# A helical minibinder on a STAS domain

The surface this binder covers is a largely helical face of a STAS domain-containing protein from Streptosporangium, with nonpolar side chains among polar ones and several arginines. The binder has 63 residues in three helices. Every structure and binding effect here comes from computation rather than measurement.

Target: MQVVQEPSSFEVNSTRGDDTLIILASGELAYQRTEEMRTEIDKAWQNPQPALMIIDVSSVVFCDATGLCELTRALQLSRSASVRLILTGAQGNLRHLLTITGLDRIFQTSPSTTEALKSA

Starting binder: MSERERYEASFSMLYKVLDKLRKKADSEEEVWEKFARILADLSKYPDDPDAFEAAAERVVREV

Folding the sequences together gives this model.
């Protein structure tokens, strides 16, 4: 029997076009959901490794410390493989957290995935 | 207090890390890069709030 999880909602999906991997996250990127995001990224990362990874967080409505930890893990993964990472659509609580921690200076960001794809 | 609230409260400790890094670093870039690396290292405790809290407390002491 599947155990009922924490009541927070979260969904992550991936899509590919050419050498670009797009990870689309929605809901609460937080406690108990970061492993789902890690698993999706790590699975999608292979076959083949992308030249650009976009993590679209425009539908993320909440992020806590564990969510930020996973975003920075994804950054270190991309750097170690010389893959560009663009974080797109950050808003609300997540945008605030990125600003006060200074992480908005570390991530390449864009207001949307559409804009990131134009300027990649 | 829910586990979610425990992780949110743990953010105040991580801000102390950031503050300590700013006092020690030669540049803002050094601060941001070190903080990002610390967060990435903490990602290995996503579903264990006691381990995450202990790791964060250790980082605060050692910075």

Changes are always in the binder, and each mutant is built on and compared with the running best.

## Mutant 1: Leu39Trp

There is reason to expect that Leu39Trp makes binding much weaker. Leu39, in helix 2, rests against target Cys69 and Thr72. With tryptophan, the model finds no reliable binding mode, probably because the indole is too bulky for this spot.

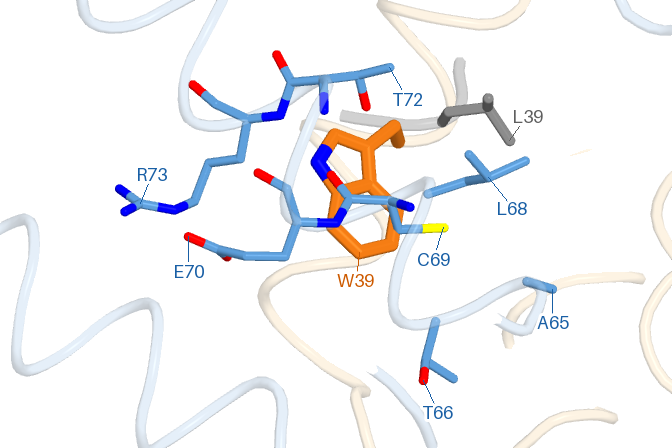
Leu39Trp overlaid on the earlier pose near target Cys69 and Thr72, with the old side chain gray, the new one orange and target residues blue. Only one of the repeated predictions is pictured each time, with dashes for its possible hydrogen bonds; only those that persist from model to model count as bonds in the text.

## Mutant 2: Leu18Phe + Arg22His + Ser43Gly

Binding-wise, Leu18Phe + Arg22His + Ser43Gly is predicted to be badly impaired. In helix 1, Leu18 meets target Thr101 and Arg22 grazes Ile100. Ser43, in helix 2, lies against target Cys69 and Arg73, its backbone hydrogen bonding to Arg38. The mutant has no convincing placement, and the three changes cannot be separated.

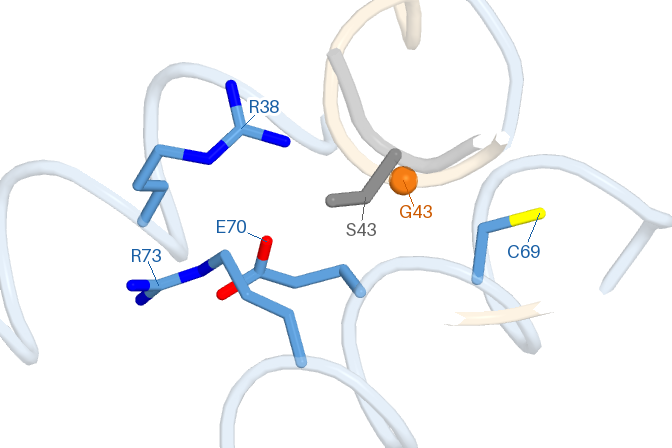
Ser43Gly overlaid on the earlier pose, with target Arg38, Cys69 and Arg73.

## Mutant 3: Tyr7Phe

For Tyr7Phe, predicted affinity falls. Tyr7, in helix 1, packs against target Tyr31, Asp64 and Thr66. Phenylalanine holds no consistent contact, although binder Asp47 now touches Tyr31. The hydroxyl may help seat the ring among these polar neighbors.

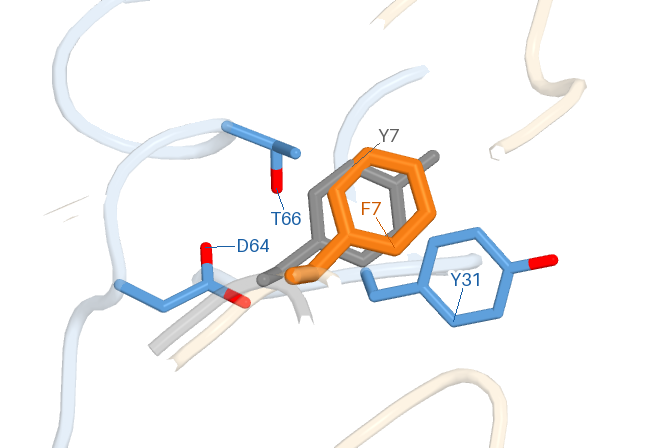
Tyr7Phe with target Tyr31, Asp64 and Thr66.

## Mutant 4: Phe11Trp

With Phe11Trp, modelled binding persists essentially unchanged. Both rings reach from helix 1 to target Asp64, Ala65, Leu68 and Leu97, so the larger one seems to fit without adding anything. The starting design remains the running best.

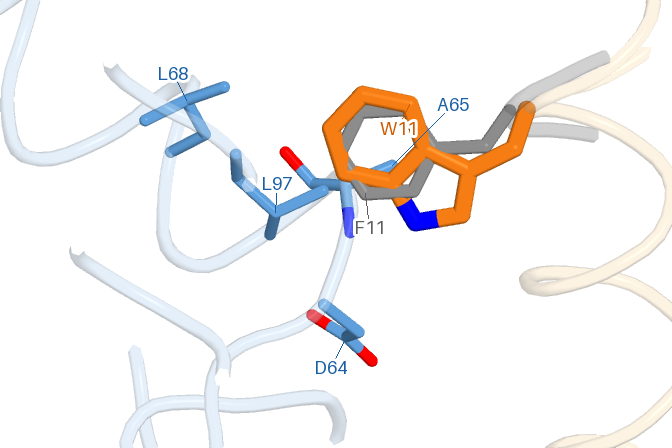
Phe11Trp with target Asp64, Ala65, Leu68 and Leu97.

## Mutant 5: Pro46Val

We can expect Pro46Val to make binding stronger. Pro46, at the end of helix 2, only brushes the target around Tyr31, Thr34 and Thr66. Valine settles against target Thr66 and Cys69, where its compact nonpolar branch plausibly fits more closely. This becomes the running best.

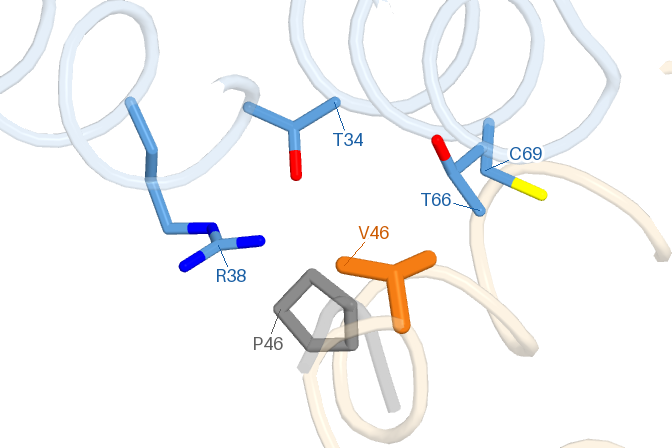
Pro46Val with target Thr34, Arg38, Thr66 and Cys69.

## Mutant 6: Ser43Ala

In the model, the Ser43Ala variant is severely impaired. Serine's place against target Cys69 and Arg73 gives way to no dependable pose at all. The hydroxyl appears to matter, but the contacts do not show why, since the hydrogen bond to target Arg38 uses the binder's backbone.

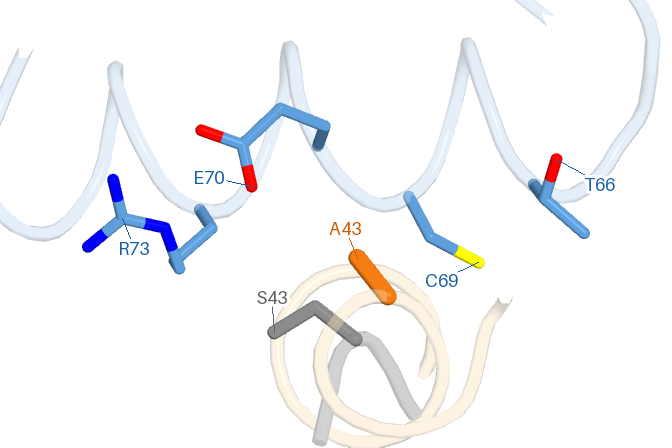
Ser43Ala overlaid on the earlier pose, with target Cys69, Glu70 and Arg73.

## Mutant 7: Tyr7Phe + Trp32Asn + Val46Ile

For Tyr7Phe + Trp32Asn + Val46Ile, computed affinity drops. The binder docks differently. Position 32, in helix 2, leaves target Gly102, Arg105 and Ile106 for Asp64 and a hydrogen bond to the Ala65 backbone. Phe7 moves to target Gln76 and Ser80, and Ile46 to Leu75 and Gln76. Tyr7Phe is unfavorable alone, but the shift cannot be pinned on any one change.

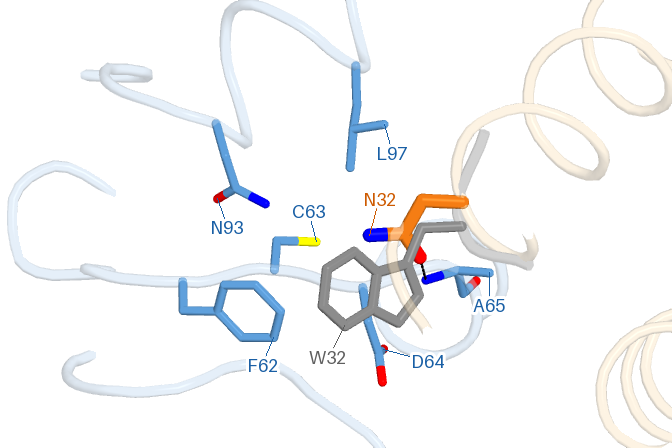
Trp32Asn, with the old binder overlaid on the new pose, near target Asp64 and Ala65.

## Mutant 8: Val46Phe

With Val46Phe, predicted binding deteriorates sharply. The ring keeps valine's partners, target Thr66 and Cys69, and also reaches Thr34 and Glu70. The wider reach probably reflects crowding in a site better suited to valine.

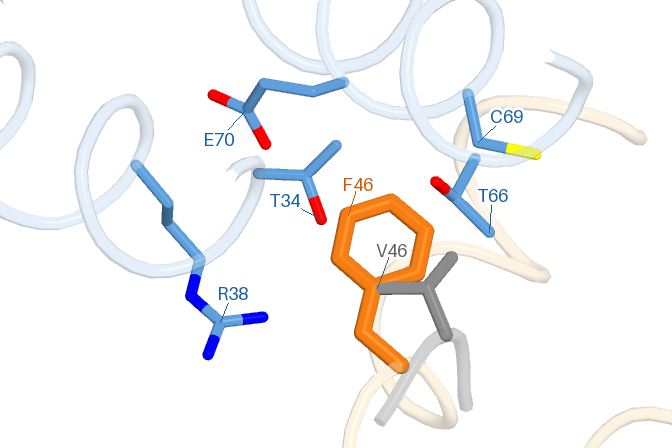
Val46Phe with target Thr34, Thr66, Cys69 and Glu70.

## Mutant 9: Ala40Gln

Ala40Gln is expected to make binding much weaker. Ala40, in helix 2, sits against target Thr72 and Gln76, with its backbone hydrogen bonded to Thr72. Glutamine only skims these residues, and binder Ser43 loses target Arg73. The longer side chain likely props the helices apart.

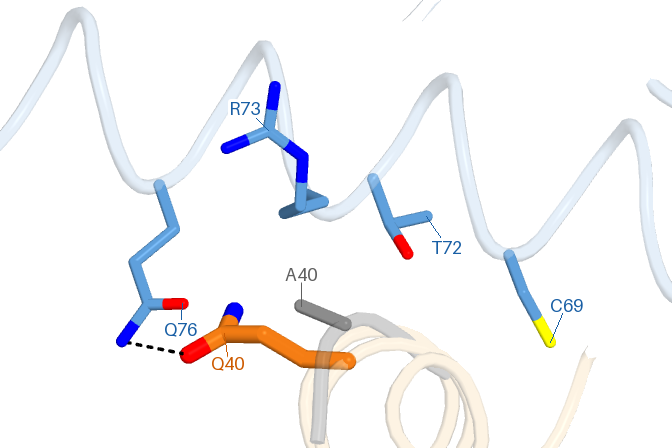
Ala40Gln with target Thr72, Arg73 and Gln76.

## Mutant 10: Glu3Leu

Binding-wise, the Glu3Leu variant is predicted to be improved. Near the start of helix 1, glutamate grazes target Tyr31 and Gln32, and leucine grazes only Gln32, which hardly explains the gain. Farther along, binder Arg22 acquires a hydrogen bond to the backbone of target Ile100, perhaps through a small settling of the helix. Leu3 joins the running best.

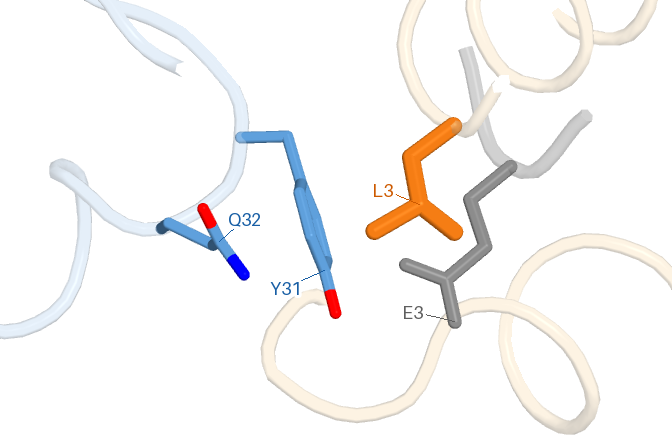
Glu3Leu with target Tyr31 and Gln32.

## Mutant 11: Phe52Asn

For Phe52Asn, modelled affinity falls steeply. Phe52 extends from helix 3 onto target Ala65, Thr66 and Cys69, and the small, polar asparagine makes no lasting contact. Helix 1 rearranges its contacts: Arg6 finds target Glu28 and Phe62, Tyr7 finds Leu97, and Arg22 loses its hydrogen bond. The ring seems to supply packing that these new contacts cannot replace.

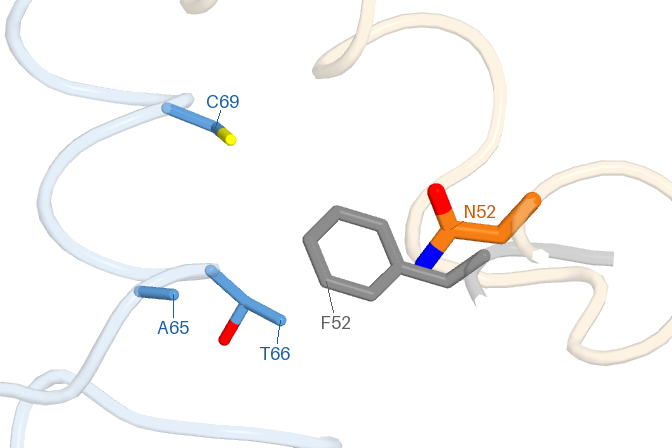
Phe52Asn with target Ala65, Thr66 and Cys69.

## Mutant 12: Arg4Lys + Phe11Glu + Trp32Ala

With Arg4Lys + Phe11Glu + Trp32Ala, predicted binding improves greatly. Position 4, in helix 1, trades a salt bridge with target Glu28 for packing on Tyr31. Glu11 gives up the ring's contacts with target Asp64, Leu68 and Leu97, but stays against Ala65 and hydrogen bonds to its backbone. Ala32 keeps only target Gly102, releasing Arg105 and Ile106.

The binder's own Glu28 now lies against target Arg105, its Glu29 forms a salt bridge with that arginine, and Leu3 packs on target Gln32. Removing the indole may let the glutamates approach, though no change can be credited alone. All three enter the running best.

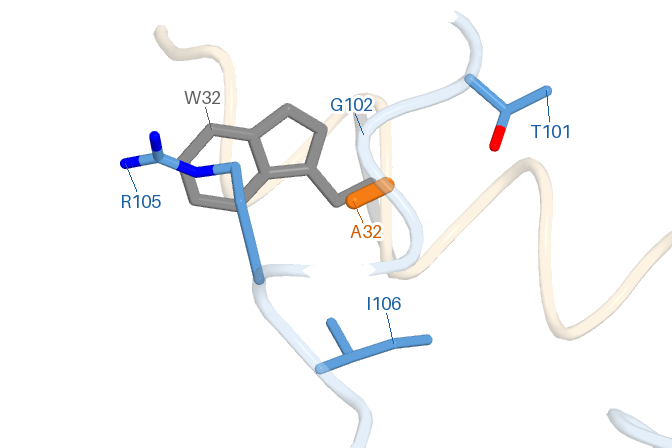
Trp32Ala with target Gly102, Arg105 and Ile106.

## Mutant 13: Glu33Lys

Glu33Lys is expected to leave binding neither stronger nor weaker. This helix 2 position keeps target Ile106 but loses its salt bridge to Arg79. Binder Glu29 also loses its bridge to target Arg105, while Ala32 gains Ile106. These probably exposed ion pairs seem to contribute little. The change is not kept.

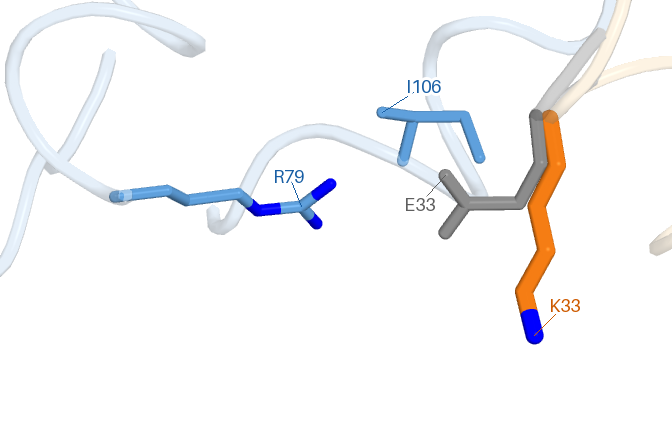
Glu33Lys with target Arg79 and Ile106.

## Mutant 14: Glu28Asp + Ala32Glu + Ala36Ser

As modelled, Glu28Asp + Ala32Glu + Ala36Ser binds about as well as the running best. Along helix 2, the shorter Asp28 lets go of target Arg105, and Ser36 only brushes Thr72, which alanine packed against. Glu32 adds target Arg105 and Ile106 to its Gly102 contact and takes over the salt bridge from binder Glu29. Gains and losses may cancel, and none of these changes is kept.

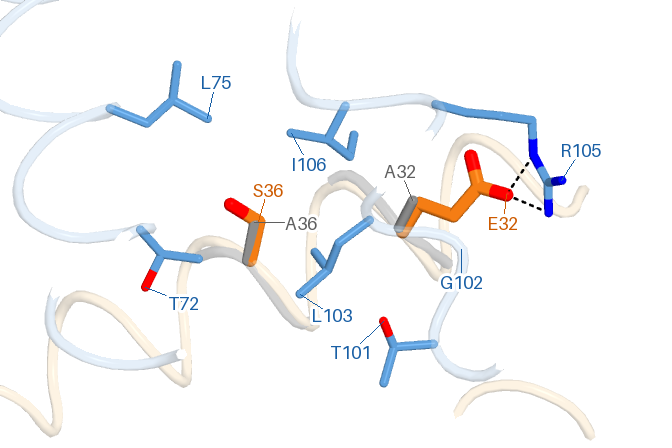
Ala32Glu and Ala36Ser with target Thr72, Gly102, Arg105 and Ile106.

## Mutant 15: Lys4Phe + Glu11Leu + Glu29Gln

For Lys4Phe + Glu11Leu + Glu29Gln, computed affinity drops a long way. Phe4 loses target Tyr31, and binder Leu3 slips off Gln32. Leu11 still touches target Ala65 but cannot hydrogen bond through its side chain, and neutral Gln29 has no salt bridge to Arg105. Binder Ala32 and Phe35 gain some packing, apparently too little. Since Glu29's bridge is dispensable elsewhere, I suspect the helix 1 changes, though neither is isolated here.

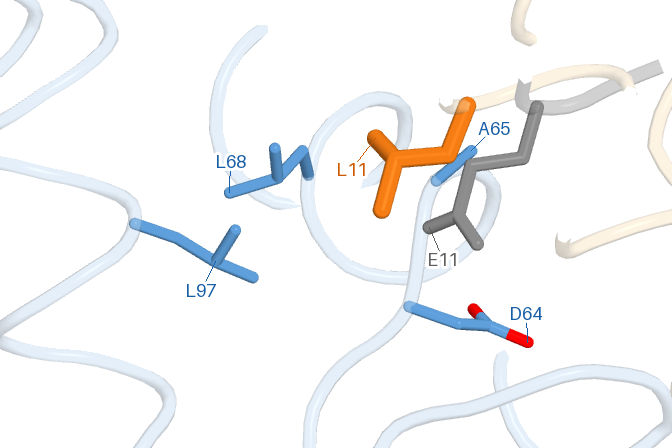
Glu11Leu with target Asp64, Ala65, Leu68 and Leu97.

## Mutant 16: Ala32Met

With Ala32Met, predicted binding deteriorates markedly. Methionine keeps target Gly102 and adds Ile106, while binder Glu29 loses its bridge to Arg105. That loss is tolerated in mutants 13 and 14, so the contacts leave the drop unexplained. Uncharged bulk may sit poorly beside an arginine with which glutamate can pair.

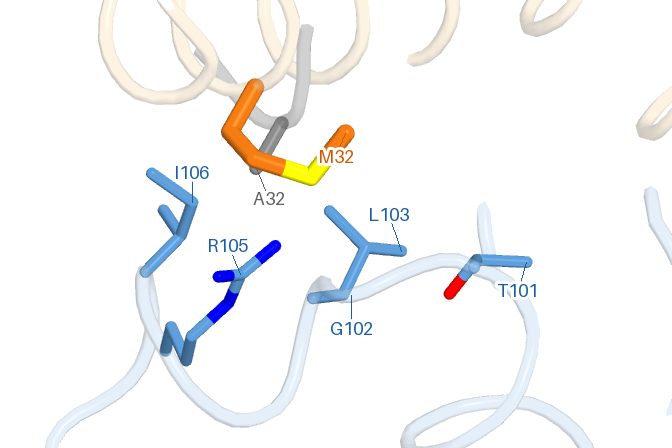
Ala32Met with target Gly102, Arg105 and Ile106.

## The resulting design

The best design is mutant 12, carrying Glu3Leu + Arg4Lys + Phe11Glu + Trp32Ala + Pro46Val. It is predicted to bind far better than the start, with a confidently modelled interface.

Final binder: MSLKERYEASESMLYKVLDKLRKKADSEEEVAEKFARILADLSKYVDDPDAFEAAAERVVREV

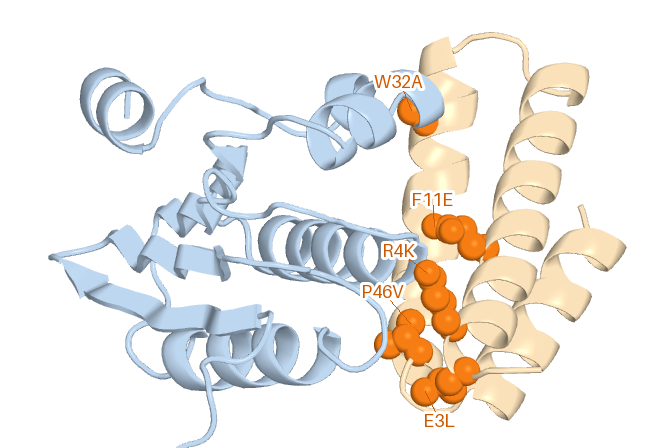
The final complex, with the target pale blue, the binder pale orange and side chains that differ from the start as orange spheres.

## What this target wants

The predictions favor a close fit along the target helix bearing Thr66, Cys69 and Thr72. On the binder, that means leucine at 39, alanine at 40, serine at 43, valine at 46 and phenylalanine at 52. They argue against extra bulk at 39, 40 or 46, and against losing the Ser43 hydroxyl or the Phe52 ring.

In helix 1, they favor leucine at 3 and tyrosine at 7, near target Tyr31 and Gln32. Lys4 against target Tyr31 and Glu11 at the Ala65 backbone are also favored, though only as a set with Ala32.

Near target Gly102 and Arg105, the models prefer alanine at binder position 32, tolerate glutamate in combination with other changes, and disfavor methionine. Individual salt bridges to target Arg79 and Arg105 appear dispensable, and a side chain that touches more of the target is not necessarily predicted to bind better.